A protein surface that mixes hydrocarbon with charge poses a double problem: a binder must cover the nonpolar side chains while leaving the polar ones a partner or access to water. The site considered here, on a DNA-binding transcriptional regulator of the MarR family, was of this kind, with aliphatic and aromatic residues set among arginines and glutamines on several helices.

The target sequence: MPLDPPAHVRDGYLLLTTAARLVQRRLDDALAPLGLTRAAVIALKAVSPRPLNQEQLAAVVHVQSQTLGRVVARLESGGLVSRKRNPHDRRQFQVEITHAGEAALSAAREAESAAVPADFDGWEILRDQLSHFVNSFQSPRRAGG

The starting design, a minibinder of 74 residues: SLFDGLTALQLLYLAAAALGDKSYYKYDFDEGADEDEDEGDDEENREAFLAWFSSQFPDVPNAEELVTAVFRAR

Backbone model:
């Protein structure tokens, strides 16, 4: 929610957060025909370099273990990961990406790239203003003082 | 500056995170997901955003530094 600053500043806060949510929704919608959620893509990315156990994967996806189990089960049901007992600790499983999972991750990246409206002619101006804005949150070095 | 070379989308997400919006990287997807800040402390939110941001933009080499800068300055 906006703070109690001038109206044009409050409108700017709302526009920034609204724009981020709209872009994220568009990216999520691009994933839907692939049967992928945001959490699923993050999990696939995390296990793409090497298999991970439950604890390692939960740390990357930043969700509770129960929620992670649901994400992994859905990925396994779709053939995108396989669940193996850890050969060094048979009480835990390792999540390993499959060939289909690698293809799904590649397709997800392509779908997300295509979802962004490349023909908006204001991207350069927007980028410059956003860069200025995010720099305002960076603490100046004390050398200036 | 630290943020040189970033695209408008990358900067948009950094700006939204700096304003405290957690809805796009830390969600319980249905109507039960509050935008309530009680879903964790700043370090948990920073780590969640970093994981999400790195997944979305794997070609950004200094993602952790960027994310830390916007979360520290809040």
């Amino acid at each position: 929610m906006p703070l109690d600053p001038p109206a044009h500043v409050r409108d700017g806060y709302l526009l920034l957060t609204t724009a981020a949510r709209l872009v994220q929704r568009r990216l999520d919608d691009a994933l839907a025909p692939l049967g992928l959620t945001r959490a699923a893509v993050i999990a696939l990315k995390a296990v793409s370099p090497r298999p991970l156990n439950q604890e390692q994967l939960a740390a990357v996806v930043h969700v509770q273990s129960q929620t992670l189990g649901r994400v992994v089960a859905r990925l396994e049901s779709g053939g995108l990961v396989s669940r193996k007992r850890n050969p060094h600790d048979r009480r835990q499983f390792q999540v390993e990406i499959t060939h289909a999972g690698e293809a799904a991750l590649s397709a997800a990246r392509e779908a997300e790239s295509a979802a962004v409206p490349a023909d908006f002619d204001g991207w350069e101006i927007l980028r410059d203003q956003l860069s200025h804005f995010v720099n305002s949150f960076q603490s100046p070095r004390r050398a200036g003082g | 500056s630290l943020f040189d070379g970033l695209t408008a989308l990358q900067l948009l997400y950094l700006a939204a995170a700096a304003l405290g919006d957690k809805s796009y990287y830390k969600y319980d997807f249905d109507e039960g997901a509050d935008e309530d800040e009680d879903e964790g402390d700043d370090e948990e939110n920073r780590e969640a955003f970093l994981a999400w941001f790195s997944s979305q933009f794997p070609d950004v080499p200094n993602a952790e530094e960027l994310v830390t800068a916007v979360f520290r300055a809040r």

Nothing was measured at the bench; the structures and all effects on binding were predicted by a model. Each variant was made from, and compared with, the best design up to that point, called the parent sequence. Mutations always refer to the binder.

The first variant combined F3->H with Y25->D, both in loops. F3 lay against target V134 and N135, whereas Y25 only grazed target R38. Predicted affinity fell, and the binder could no longer be placed reliably on the target. Losing either large aromatic ring may have been responsible.

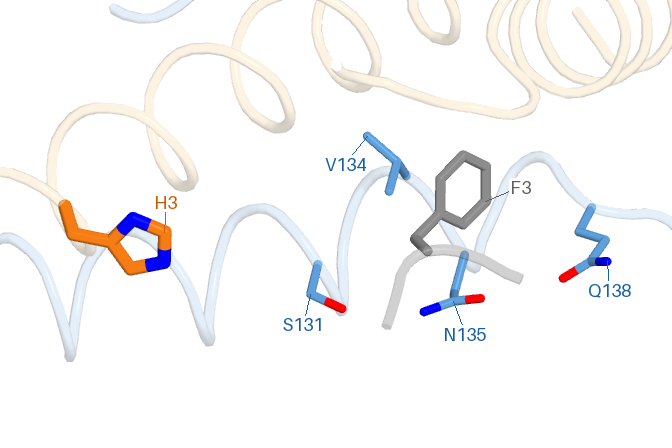
F3->H beside target V134 and N135, with the old side chain in gray, the new one in orange and target residues in blue. Only one of the repeated predictions is pictured each time, with dashes for its possible hydrogen bonds; only those that persist from model to model count as bonds in the text.

In helix 1, Y13->D replaced a tyrosine that formed a hydrogen bond with target Q24. The mutation was expected to reduce affinity. No dependable binding geometry emerged, but aspartate was probably too short to keep that bond and a poor substitute for the ring's nonpolar surface.

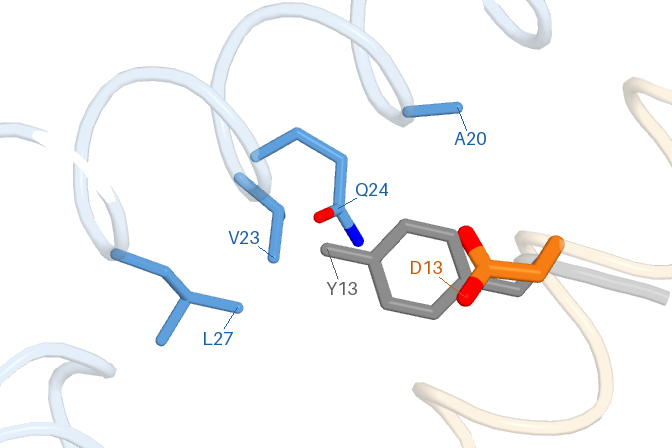
Y13->D with target A20, V23, Q24 and L27.

A51->M lengthened a helix 3 side chain that rested on target H62. Predicted affinity was essentially unchanged, and the parent sequence was retained. Methionine met target A59 and V60 instead, apparently trading one contact for others of similar worth.

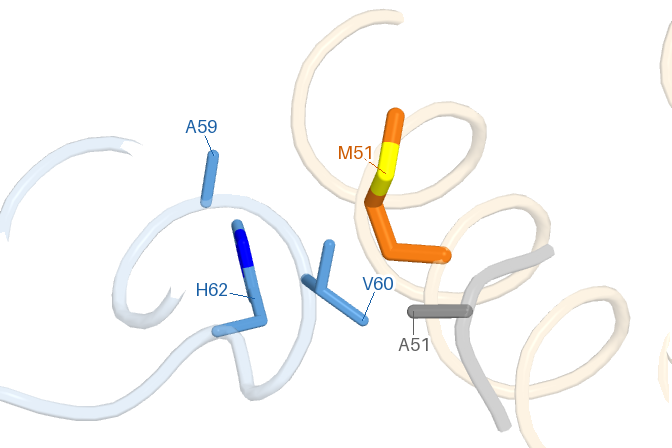
A51->M near target A59, V60 and H62.

L2->F and A18->E were made together. L2, in the N-terminal loop, touched target Q138, and A18, in helix 1, touched target F137. The pair lowered predicted affinity and left the binder's position uncertain. A carboxylate facing a phenyl ring would pay for shedding water with little in return, although the change at position 2 could also have contributed.

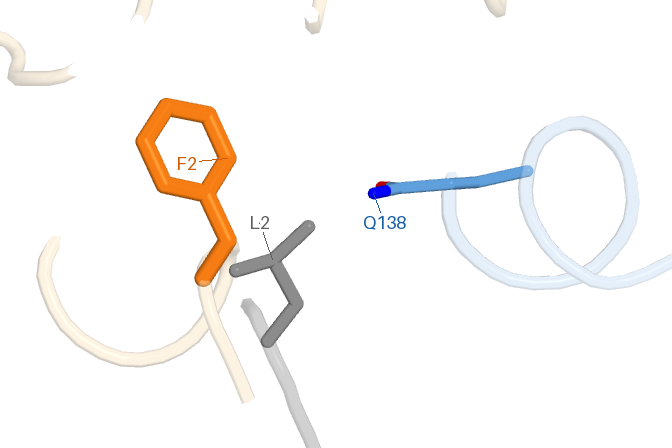
L2->F next to target Q138.

Another variant joined L9->E to Y13->D. In helix 1, L9 nestled among target V23, V116 and W123, while binder Y13 bonded to target Q24. Predicted affinity fell sharply, and no credible complex was obtained. Since the loss exceeded that from Y13->D alone, L9->E appeared to carry its own penalty, most likely from bringing charge into a hydrophobic cluster.

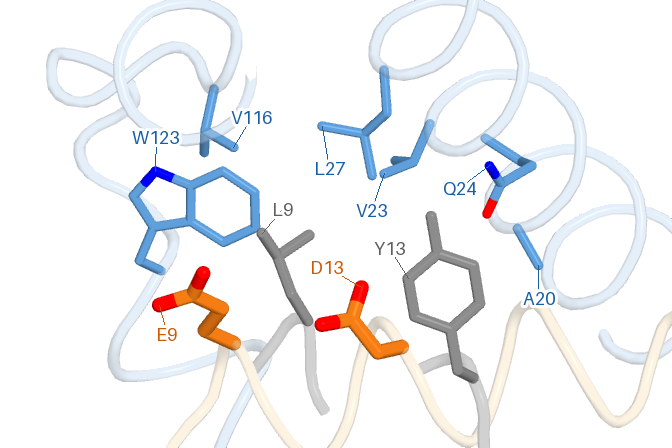
L9->E and Y13->D with target V23, Q24, V116 and W123.

Y24->V shortened a loop residue that contacted target A20 and Q24 and made a backbone hydrogen bond to target R38. Predicted affinity rose, and the variant became the parent sequence. Valine kept the same partners; elsewhere, binder D21 gained packing against target R21, and binder L6 lost a backbone hydrogen bond to target R127. These contacts did not clearly explain the gain.

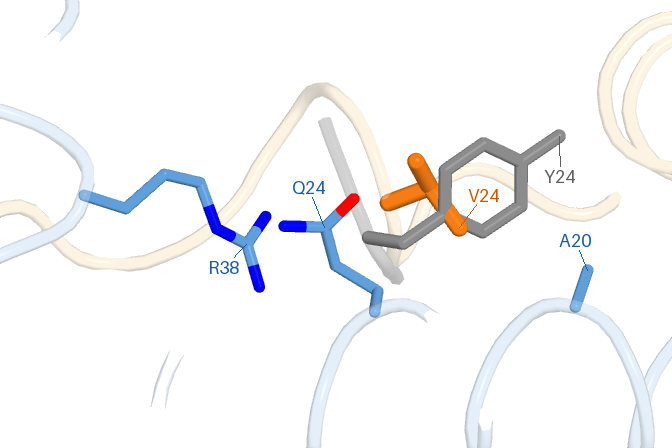
Y24->V with target A20, Q24 and R38.

On this background, A18->L was paired with F29->V. A18 adjoined target F137, and F29, in helix 2, made only glancing contact with target A39. The combination was expected to enhance affinity and was carried forward. L18 still met target F137, and V29 now lay against target T67. Fuller coverage of the target's ring or an easier fit for helix 2 could have accounted for the result, but neither mutation was tested alone.

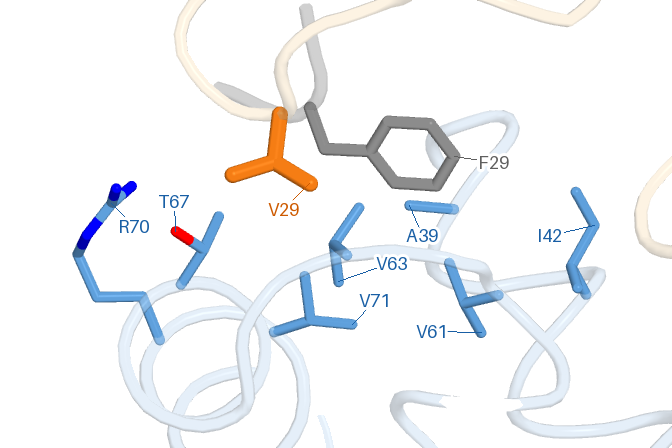
F29->V near target A39, T67 and V71.

V24->Y restored tyrosine where valine touched target Q24 and bonded through its backbone to target R38. Predicted affinity declined. The ring contacted target A20 and Q24, but the hydrogen bond was absent. Tyrosine had allowed that bond in the starting design, so its loss was at best a partial explanation; both comparisons suggested that the compact valine suited this loop better.

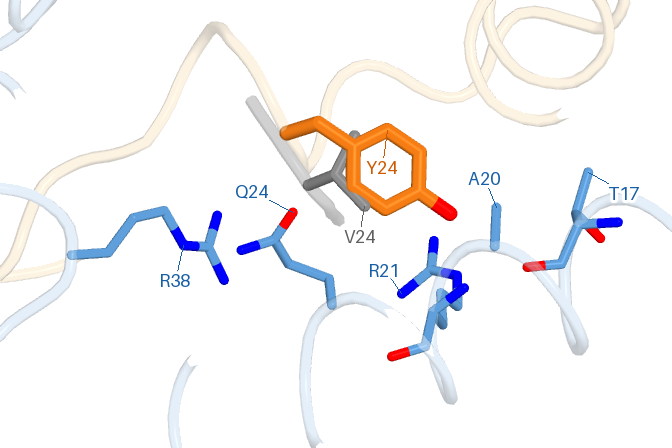
V24->Y beside target A20, Q24 and R38.

L12->I moved a branch point in a helix 1 side chain seated on target A19 and A20. This mutation was expected to reduce affinity. Isoleucine kept both contacts and added target L130, while binder D21 lost its packing on target R21. The local contacts offered no clear cause, although branching at the beta carbon is generally less favorable in a helix.

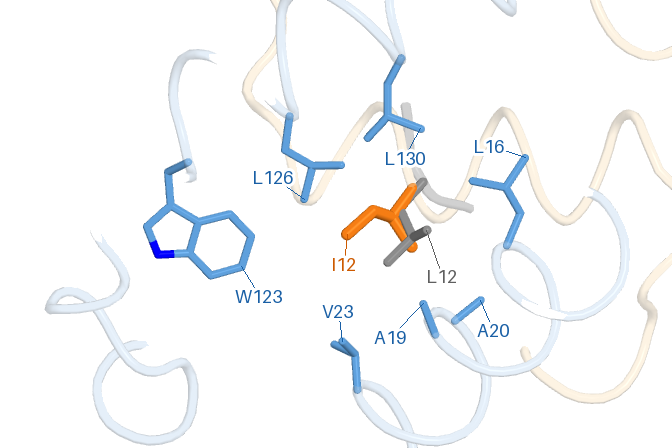
L12->I among target A19, A20 and L130.

L11->M was combined with S55->A. L11, in helix 1, lay across target R127, L130 and S131, and S55, in helix 3, touched target I42. Predicted affinity held roughly steady, so neither mutation was kept. Methionine exchanged target R127 for V134, and alanine merely brushed target I42, K45 and V60. The two changes may each have been neutral, or may have offset one another.

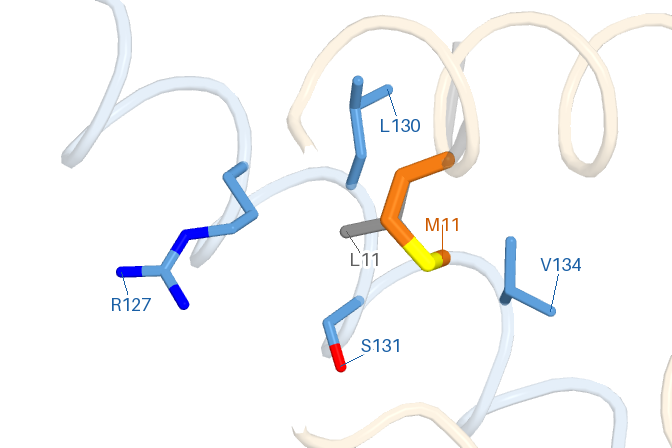
L11->M with target R127, L130, S131 and V134.

S55->I then replaced the same serine, next to target I42, with no accompanying mutation. Predicted affinity rose, giving a new parent sequence. Isoleucine reached target I42, K45, A46 and V60, and binder Y27 gained contacts with target V61 and V63, though binder S23 lost a hydrogen bond to target R21. The branched hydrocarbon probably filled a largely nonpolar hollow that serine and alanine were too small to occupy.

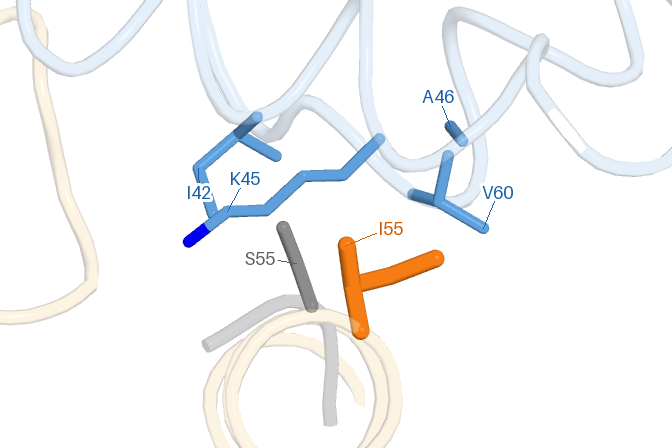
S55->I with target I42, K45, A46 and V60.

Y13->H and L19->K both altered helix 1. Binder Y13 packed against and bonded to target Q24, while L19 was surrounded by the target's Y13, L16, T17 and F133. Together they were expected to reduce affinity. Histidine preserved the hydrogen bond and touched target V23, but lysine retained only target Y13. Poor accommodation of a charge in this nonpolar patch seemed the likelier cause, though the histidine could not be excluded.

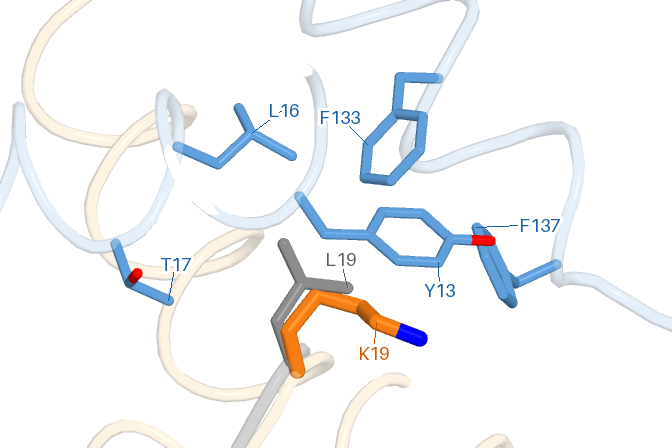
L19->K near target Y13, L16, T17 and F133.

D21->R was introduced with A48->G. The loop residue D21 leaned on target T17, and A48, in helix 3, on target H62. Predicted affinity dropped. The new arginine still touched target T17, whereas glycine scarcely reached target H62. Repulsion from the target's nearby R21 and a helix loosened by glycine were both plausible reasons.

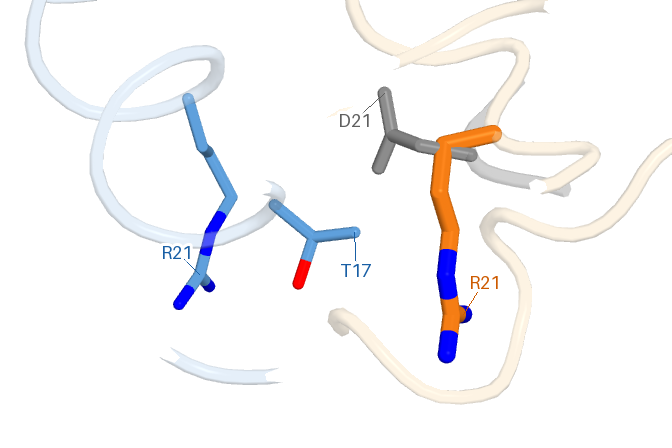
D21->R beside target T17 and R21.

L6->F accompanied Y27->L. In this parent sequence, the loop residue L6 made a backbone hydrogen bond to target R127, and Y27, in helix 2, spanned target R38, A39, I42, V61 and V63. Predicted affinity increased, and both mutations were kept. F6 preserved the bond, and binder L27 retained only target R38, A39 and I42. In helix 1, however, L14 and L18 gained target V134, and A16 gained target T17. The pair may have let that helix settle more closely.

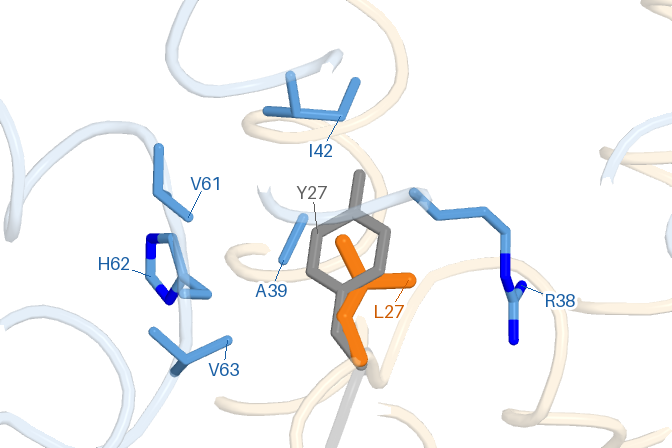
Y27->L with target R38, A39, I42, V61 and V63.

S23->W and I55->F introduced two aromatic rings. The loop residue S23 bonded through its backbone to target R38, and I55 sat among target I42, K45, A46 and V60. The variant was expected to reduce affinity greatly. Tryptophan kept the bond and added contacts with target R21, Q24 and R25, but phenylalanine lost target A46 and V60, and the newly gained helix 1 contacts disappeared. One or both rings were probably too bulky for the binder to seat as before.

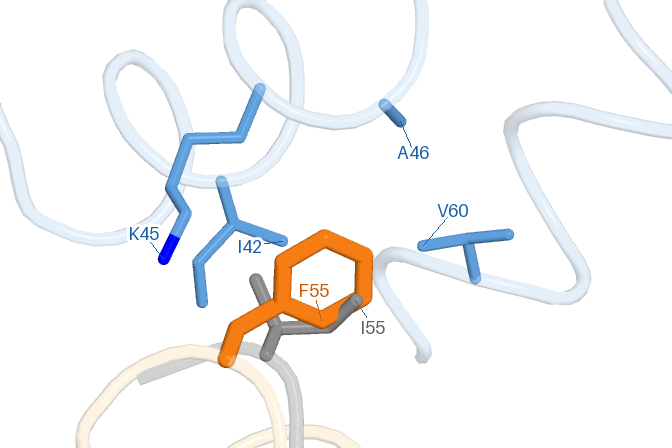
I55->F among target I42, K45, A46 and V60.

F3->E and I55->E placed glutamate at two separate parts of the interface. F3 covered target V134 and N135 and made a backbone hydrogen bond to target R127, while I55 occupied the hollow by target I42 and V60. Predicted affinity fell steeply, and the model found no reliable arrangement of the two proteins. Replacing nonpolar packing with charge was the likely cost, for which target K45 evidently did not compensate; each mutation's share remained unknown.

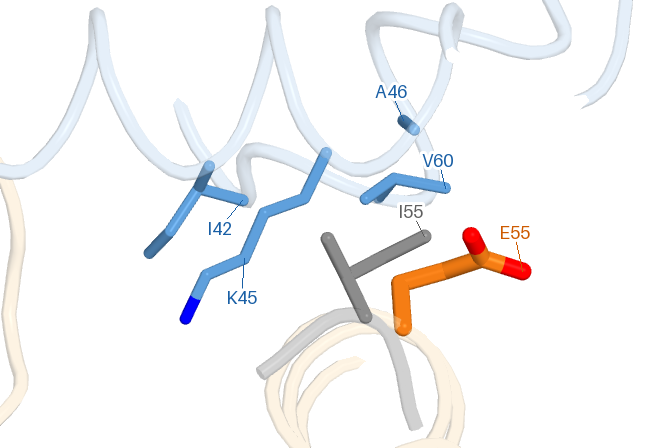
I55->E near target I42, K45, A46 and V60.

The best design overall carried L6->F, A18->L, Y24->V, Y27->L, F29->V and S55->I, and its predicted affinity was far higher than that of the starting design.

Its sequence: SLFDGFTALQLLYLAAALLGDKSVYKLDVDEGADEDEDEGDDEENREAFLAWFSIQFPDVPNAEELVTAVFRAR

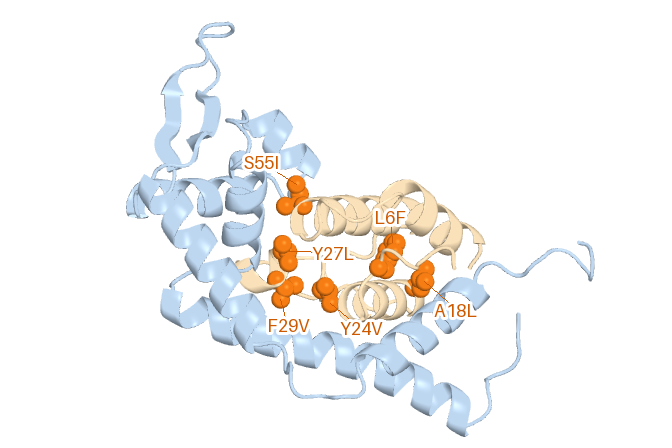
The whole final complex, with the target in pale blue, the binder in pale orange and side chains that differ from the start as orange spheres.

For this target, the predictions favored a binder with two nonpolar contact regions. The first was the face of helix 1, where leucines at positions 9, 11, 12, 18 and 19 covered target residues including L16, A20, V23, L130, F133 and F137. It was flanked by binder F3 on target V134 and by binder Y13 bonding to target Q24. The second centered on position 55, where a medium-sized, branched aliphatic side chain fitted between target I42, K45, A46 and V60. Between these regions, valine was preferred to tyrosine at position 24, and binder D21 formed a salt bridge with target R21. Phenylalanine at position 6, leucine at 18 and 27, and valine at 29 were supported only as members of pairs.

The predictions disfavored aspartate at binder position 13, isoleucine at 12 and glutamate at 9. On the less direct evidence of paired mutations, they also argued against charge at positions 3, 18, 19 and 55, arginine at 21 with glycine at 48, and large rings at 23 and 55. Overall, they favored nonpolar side chains sized to the space available, with charged groups kept out of the hydrophobic patches.